# Substitutions in a minibinder against a Vibrio amino acid-binding protein

The target is the periplasmic amino acid-binding protein of a putative Vibrio amino acid ABC transporter.

Target sequence: MGLSYHRVMVKGMVIWGISVTCYATTSLNVAQDIWPPYVMDTPIGEGIAHDIVTQGLVRAGYKFAYQHKPWARVLKETYYGKNDIIVAIWKSAERERKYHFTEPYLYNHLAVISRAGNDKFDYQGLDSLNGLKVALIDNYAYPSDLLDHPNIEPVPSSDLTTSFRLLLSHRADVVVSDEFVALWTLKEAKLPHGRFHFSANKLATNSLHAAVRKSHPLSQQIVYSLNYHFRTIDEVKLGELKKKYGLEKIELERP

Starting binder sequence: MSLDEEILEDAMEAYKKGSKKQRKKVEEVLKKAKNDGGKMSFKEIMFEVFEVLLDNSSTKNKR

This is the structural model for those sequences.
């Protein structure tokens, strides 16, 4: 009686059949708020942050659909399970109670920018801004210690392009902005980068992460897969992404 | 507190902060959901409420 032989053959067929039927692709709902060049909705592309994270999802065998939402909806609807993943978010202790965070895959540097040449300015802390005209953009989240610093001369500005034109007209001495947003804005406005000096010292830095809702049954596996992707993107792919979004001169910080 | 209790509290807080127009639109959402005879789940209703109430412009460079 070849019972063990028949049992092995039957188990092999069931295991093989179960393996085939269990390979259905998981689809993930991705939430993001517009923030060029990190997240975009344009013919050029969807943004460097979008592309890095979603390429990682595809590389790990996931499908996805993405939706642009106001930031408050991104946060709440991901926590409550309508979205699975937030593409671009800063980490905090409060948020770590709600989401599993990846390692950082980009960094948000708040750059201090001046005219190139004889007027260039190298930031050396808030007191180095004393007596300078600082262009400040309406409804922009500057660090409170910058806004409360008593010895700067604030110059109101409606947007970042206006701030750069204030520099060129000598109506401001310094512009403060996210570095990638600044580079993208110069490219879009066709203002040559060589007209401007980006201080090596940054006013602030935030790590940029993806986050996965904790209630997703694969949440930790998704985080692991994204972290692996962030560590292993080759330089050719990074170079292509940088060129696509006007970041050719930037060295991307790797985890 | 359960997640359903949290979502309800968030929706109620957002409703209190909403404009008169937004609150009226939320009332229409809730009335439609009642008249649908339970076709929408509790969470689906709350997400429509958020769509109405959380349509504020974002502060630049805040994540």
């Amino acid at each position: 009686m070849g019972l063990s032989y028949h049992r092995v053959m039957v188990k092999g067929m069931v295991i093989w059949g179960i393996s085939v039927t269990c390979y259905a692709t998981t689809s993930l709902n991705v939430a993001q708020d517009i923030w060029p060049p990190y997240v975009m909705d344009t013919p050029i592309g969807e943004g460097i942050a979008h592309d890095i994270v979603t390429q990682g999802l595809v590389r790990a065998g996931y499908k996805f659909a993405y939706q642009h939402k106001p930031w408050a909806r991104v946060l709440k609807e991901t926590y409550y399970g309508k979205n699975d993943i937030i593409v671009a978010i800063w980490k905090s202790a409060e948020r770590e109670r709600k989401y599993h965070f990846t390692e950082p895959y980009l960094y948000n540097h708040l750059a201090v920018i001046s005219r190139a040449g004889n007027d260039k300015f190298d930031y050396q802390g808030l007191d180095s801004l004393n007596g300078l005209k600082v262009a400040l953009i309406d409804n922009y989240a500057y660090p409170s210690d910058l806004l409360d610093h008593p010895n700067i001369e604030p110059v109101p500005s409606s947007d970042l392009t206006t701030s750069f034109r204030l520099l060129l007209s000598h109506r401001a001495d310094v512009v403060v902005s996210d570095e990638f947003v600044a580079l993208w804005t110069l490219k879009e406005a066709k203002l040559p980068h060589g007209r401007f000096h980006f201080s090596a010292n940054k006013l602030a830095t935030n790590s940029l992460h993806a986050a996965v809702r904790k209630s997703h049954p694969l949440s930790q596996q998704i985080v692991y897969s994204l972290n692996y992707h962030f560590r292993t993107i080759d330089e050719v792919k990074l170079g292509e992404l940088k060129k696509k979004y006007g970041l050719e001169k930037i060295e991307l910080e790797r985890p | 507190m359960s997640l359903d209790e949290e979502i309800l509290e968030d929706a109620m807080e957002a409703y209190k902060k909403g404009s008169k127009k937004q609150r009226k639109k939320v009332e229409e959402v809730l009335k439609k959901a009642k008249n649908d005879g339970g076709k929408m789940s509790f969470k689906e209703i709350m997400f429509e409420v958020f769509e109405v109430l959380l349509d504020n412009s974002s502060t630049k460079n805040k994540r």

All structures and binding effects here are predicted by computation, not measured in a laboratory.

## Step 1

With L3→M + R63→H, computed binding goes up. In the binder's first helix, methionine keeps leucine's contact with target Y79 and Y80. At the tail's tip, histidine still nestles among target W35, W71 and W90, but trades arginine's salt bridge to target D33 for a hydrogen bond and drops the bond to the target's I34 backbone.

Binder D10 and N61 gain contact with target K76 and W90, respectively, while S58 and T59 lose hydrogen bonds. A ring may suit the tryptophan cluster, though neither substitution is tested alone. This becomes the working design.

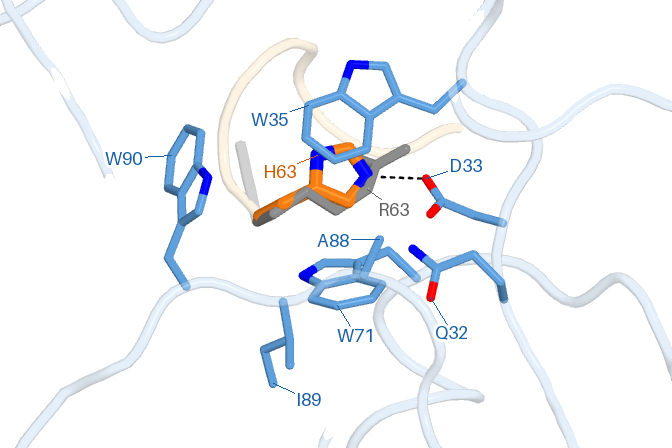
R63→H beside target D33, W35, W71 and W90, with the old side chain gray, the new one orange and target residues blue. The close-ups each come from a single predicted structure, whose polar contacts are dashed; a bond that most other predictions lack is treated as absent in the text.

## Step 2

F47→D + S58→R is predicted to bind far worse. Binder F47, in the third helix, lies against target E77, Y80 and K82, whereas S58 in the tail only grazes target W71. The variant has no reliable placement on the target. Aspartate removes an aromatic surface and could repel E77, but the bulky arginine may also interfere.

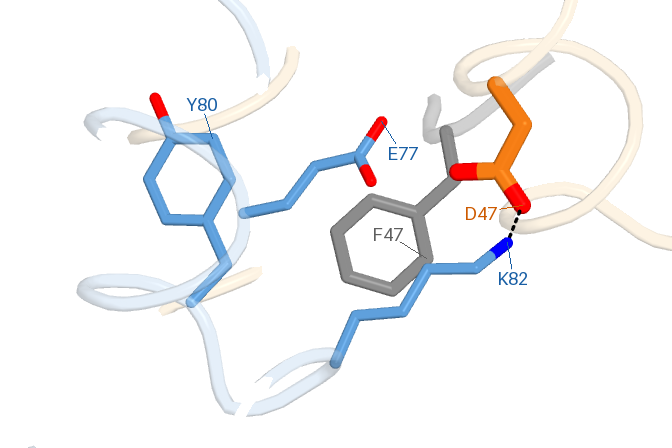
F47→D near target E77, Y80 and K82.

## Step 3

Predicted affinity is much lower with D10→E + L54→M. Glutamate preserves binder D10's salt bridge to target K76 and hydrogen bond to target Y80. In the third helix, methionine touches target A72, R73 and K76, as leucine does. Only a backbone hydrogen bond between binder E6 and target Y80 disappears, so the contacts leave a drop this large mostly unexplained.

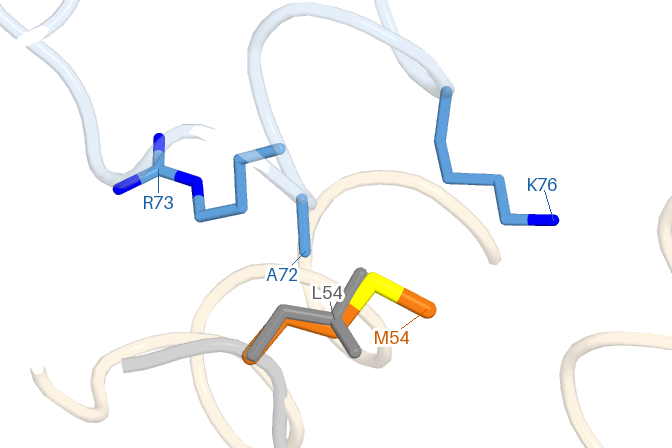
L54→M beside target A72, R73 and K76.

## Step 4

D10→P + H63→M sends computed binding sharply down, leaving no dependable model of the complex. Proline cannot supply aspartate's charge to target K76, and it tends to disrupt helices. Methionine lacks the ring and polar nitrogens that histidine presents to the target's tryptophans and D33. Either end of the interface could be responsible.

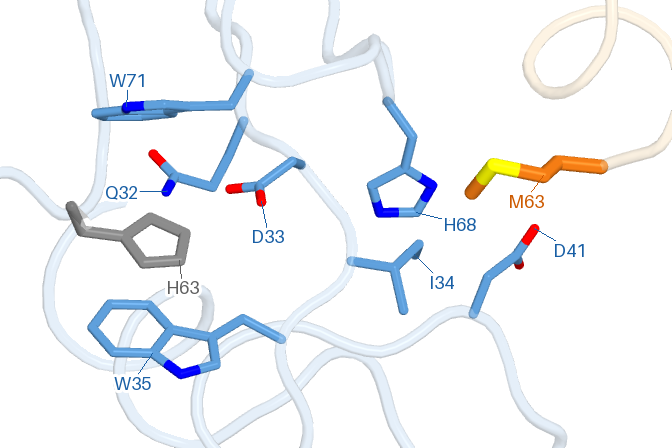
H63→M overlaid on the earlier design's pose, near target D33, W35 and W71.

## Step 5

The binder is predicted to bind much worse with I7→L + D10→N, and its position becomes uncertain. Both original residues touch target Y80 from the first helix. Asparagine is close to aspartate in size but neutral, so it cannot form the salt bridge to target K76. That is a plausible cause, although leucine's different branching may also matter.

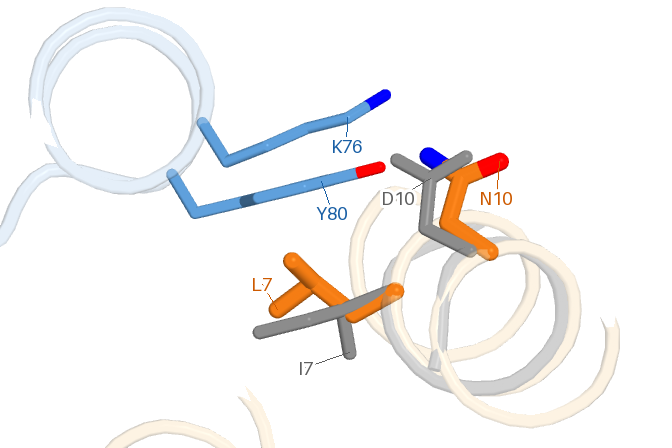
I7→L + D10→N overlaid on the earlier design's pose, beside target K76 and Y80.

## Step 6

For L54→Y + S58→L, predicted affinity is lower. Tyrosine retains leucine's contacts with target A72, R73 and K76, while the new leucine at 58 finds no lasting partner. Binder K60 loses its backbone hydrogen bonds to target N139 and A141, and N61 leaves target W90. Binder T59 gains contact with target W71 and K60 with N139, but these may be poor compensation for a loosened tail.

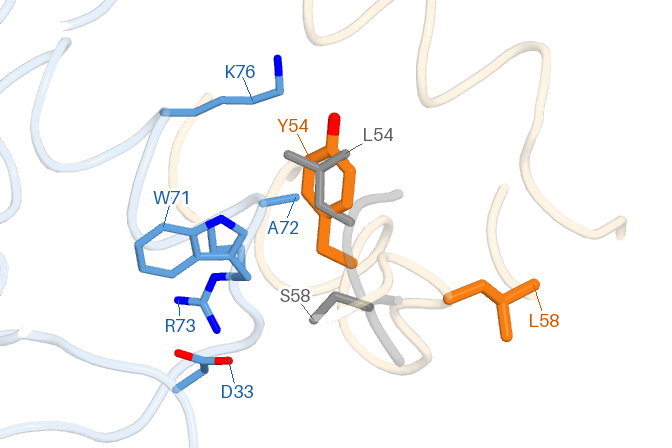
L54→Y + S58→L near target D33, W71, A72, R73 and K76.

## Step 7

Computed binding falls steeply with E51→Q + K62→Q. Binder E51, in the third helix, rests against target R73, and K62 in the tail touches target A141. Each substitution removes a charge, and no convincing bound arrangement emerges. E51 has no salt bridge in the working design, but its general attraction to R73 could still be useful.

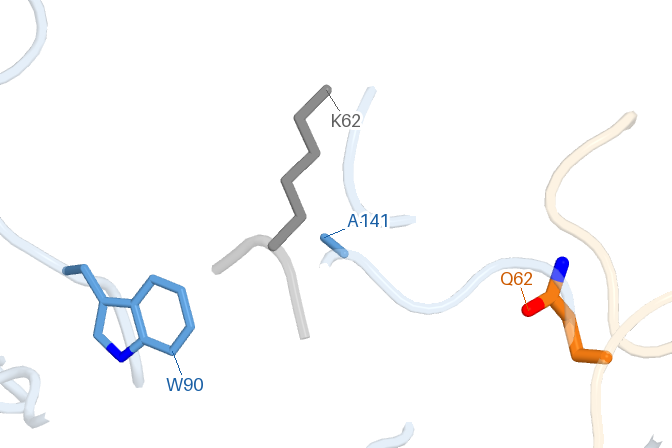
K62→Q overlaid on the earlier design's pose, near target W90 and A141.

## Step 8

E51→A + L54→A gives a far lower predicted affinity. Both alanines still touch target R73, but position 54 loses target A72 and K76 and meets P70 instead. Binder E6 and D10 also make less contact with target Y80 and K76, respectively, although the tail gains hydrogen bonds through N61 and K62. The small side chains probably leave the target's helix too thinly covered.

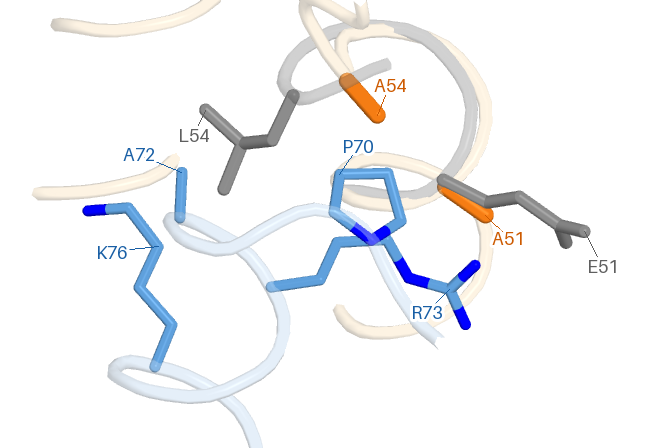
E51→A + L54→A beside target P70, A72, R73 and K76.

## Step 9

With D10→F + L54→I, the design is predicted to bind far worse and cannot be placed with confidence. Phenylalanine offers neither the salt bridge to target K76 nor the side-chain hydrogen bond to target Y80. Isoleucine stays hydrophobic, but branches nearer the backbone than leucine and may fit less well against target A72, R73 and K76.

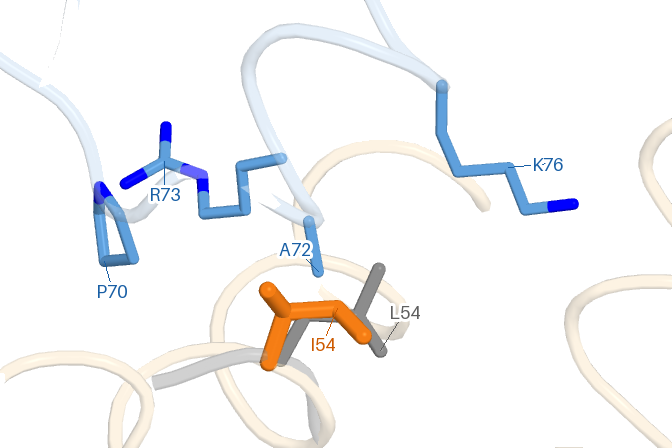
L54→I overlaid on the earlier design's pose, near target P70, A72, R73 and K76.

## Step 10

D10→E + F47→L takes computed binding a long way down. Glutamate keeps the polar bonds to target K76 and Y80 but no longer fits snugly against them. Leucine touches target E77 and K82 yet misses Y80. Binder E6 also loses its hold on Y80, and F50 on K76, despite a new salt bridge from binder E51 to target R73.

Both variants with E10 fare badly, suggesting that length matters here as well as charge, though each carries another substitution.

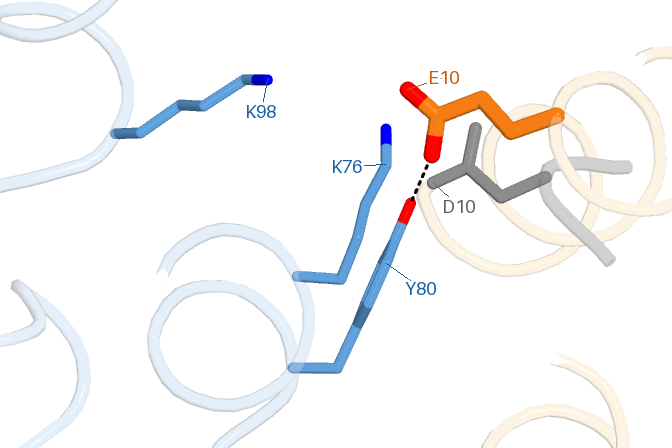
D10→E near target K76, Y80 and K98.

## Step 11

Predicted affinity is far lower for F50→E + H63→W, and the modelled binding geometry is unreliable. Binder F50, in the third helix, covers target K76 and Y80. Glutamate might attract that lysine, but gives up a broad nonpolar face. At the tail's tip, tryptophan may be too bulky for histidine's place between target D33 and the tryptophans.

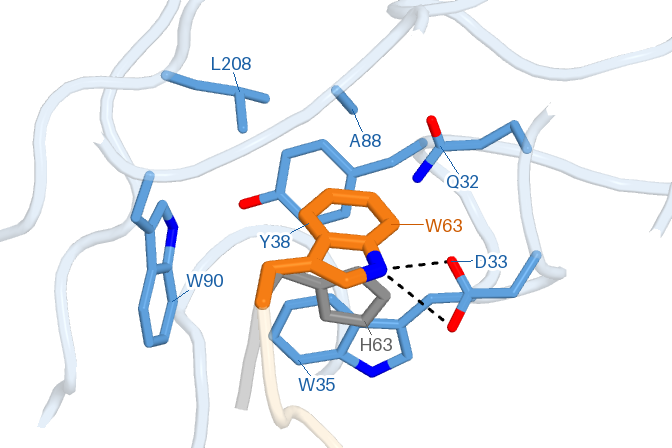
H63→W near target D33, W35, Y38 and W90.

## Step 12

E51→L + L54→I is predicted to bind much worse, with no trustworthy placement. Leucine removes the negative charge beside target R73, and isoleucine reshapes the contact with target A72, R73 and K76. Both substitutions echo earlier losses at these positions, so their effects cannot be separated. Making this face more hydrophobic does not appear to be enough.

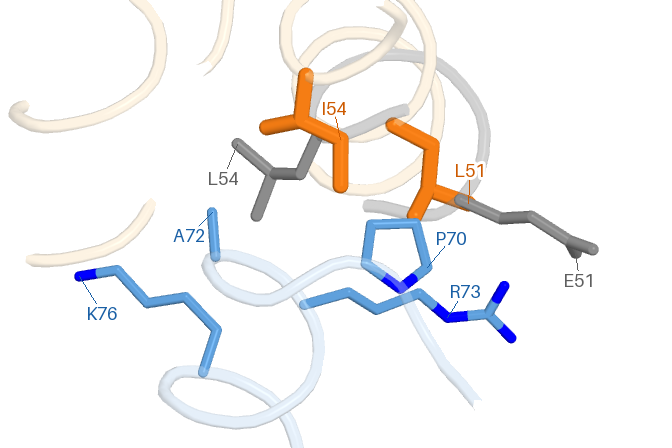
E51→L + L54→I beside target P70, A72, R73 and K76.

## Step 13

Computed binding drops heavily with L54→D + H63→N, and the bound arrangement is again uncertain. Aspartate might seem suited to target R73 and K76, but leucine probably serves by covering their nonpolar stems and neighbouring A72. Asparagine could still hydrogen-bond to target D33, yet has no aromatic ring to offer the tryptophans.

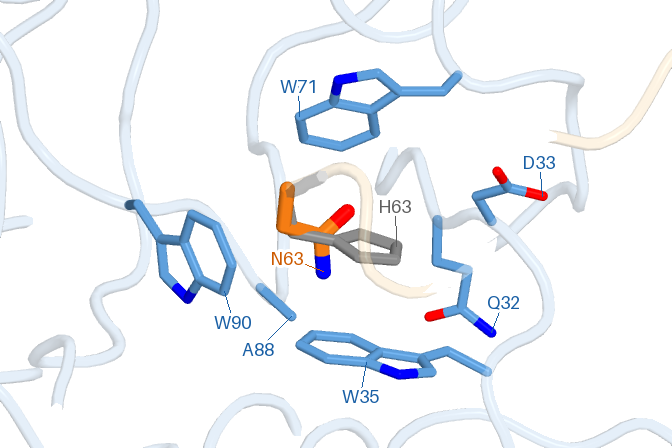
H63→N near target D33, W35, W71 and W90.

## Step 14

D10→W + T59→W leaves predicted affinity much lower and yields no credible complex. Position 10 again loses its charge partnership with target K76. Binder T59 lies along the target loop containing N139, Y140 and A141, where a large ring could crowd the tail. Because every variant replacing D10 does badly, this says little about position 59 itself.

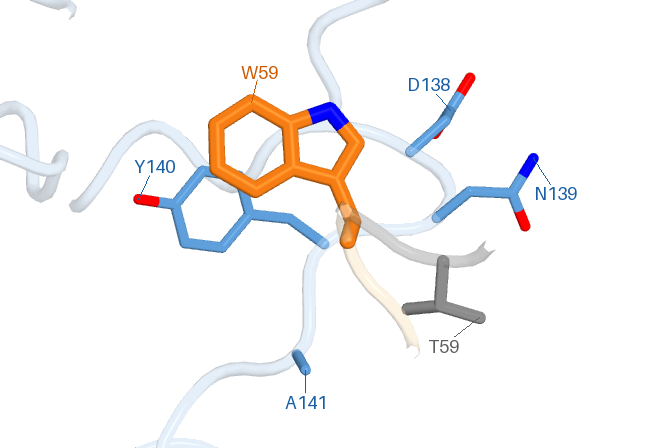
T59→W overlaid on the earlier design's pose, beside target D138, N139, Y140 and A141.

## Step 15

With E6→D + L54→Y, the binder is predicted to bind worse. The shorter aspartate in the first helix keeps its contact and backbone hydrogen bond with target Y80, but loses glutamate's hydrogen bond and contact with target Y79. Tyrosine again touches target A72, R73 and K76. Both Y54 variants decline less than the others altered at 54, hinting that a large ring is partly tolerated.

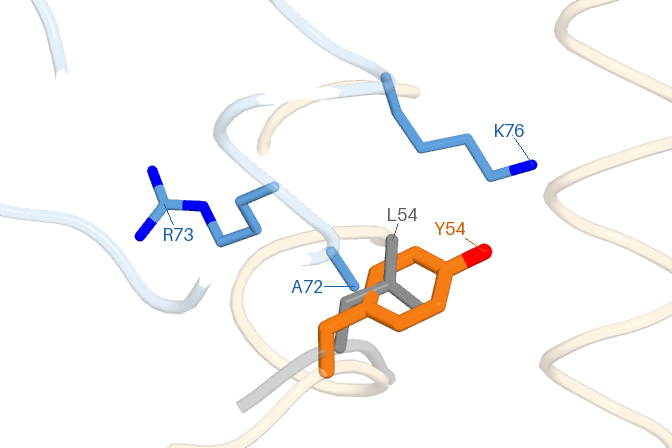
L54→Y beside target A72, R73 and K76.

## Step 16

Predicted affinity is higher with I7→M + K60→M. M7 keeps isoleucine's contact with target Y80 and adds a backbone hydrogen bond with it. M60 preserves lysine's contact with target Y140 and its backbone bonds to target N139 and A141, while binder N61 gains a hydrogen bond to the A141 backbone. Flexible methionines may let the helix and tail settle more closely, but neither earns separate credit. Both substitutions enter the working design.

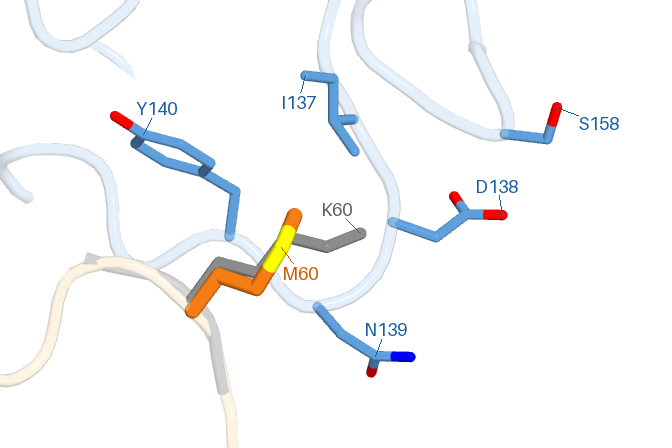
K60→M near target I137, D138, N139, Y140 and S158.

## What this target wants from a binder

The best design overall carries L3→M + I7→M + K60→M + R63→H. It is predicted to bind far better than the starting binder, with a confidently modelled interface.

Final binder sequence: MSMDEEMLEDAMEAYKKGSKKQRKKVEEVLKKAKNDGGKMSFKEIMFEVFEVLLDNSSTMNKH

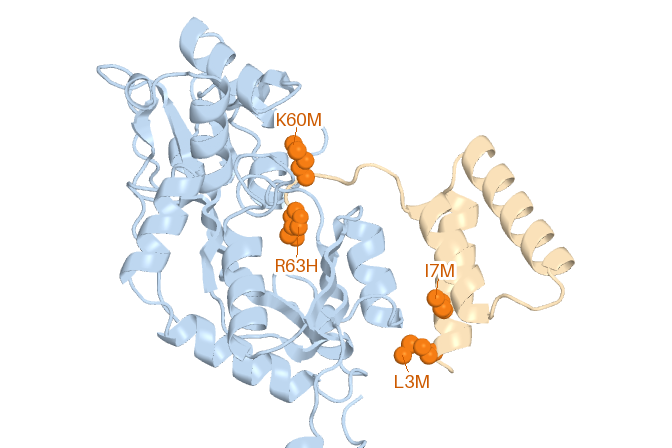
The final complex, with the target pale blue, the binder pale orange and side chains that differ from the start as orange spheres.

The predictions favor two binder helices gripping the target helix around K76 and Y80. In the first, M3 and M7 provide flexible nonpolar contact, E6 reaches target Y79, and the short acidic D10 links target K76 and Y80. In the third, they favor aromatic F47 and F50, acidic E51 beside target R73, and leucine at 54.

In the tail, they favor binder residues 59 to 61 running along the target's N139 to A141 loop, held by backbone hydrogen bonds, with methionine at 60. Histidine at 63 provides a compact polar ring between target D33 and W35, W71 and W90.

Since substitutions always come in pairs, these preferences are inferences. The predictions argue against replacing D10, even with glutamate, removing the rings at 47 and 50, neutralizing E51, reshaping L54, or exchanging H63 for methionine, tryptophan or asparagine.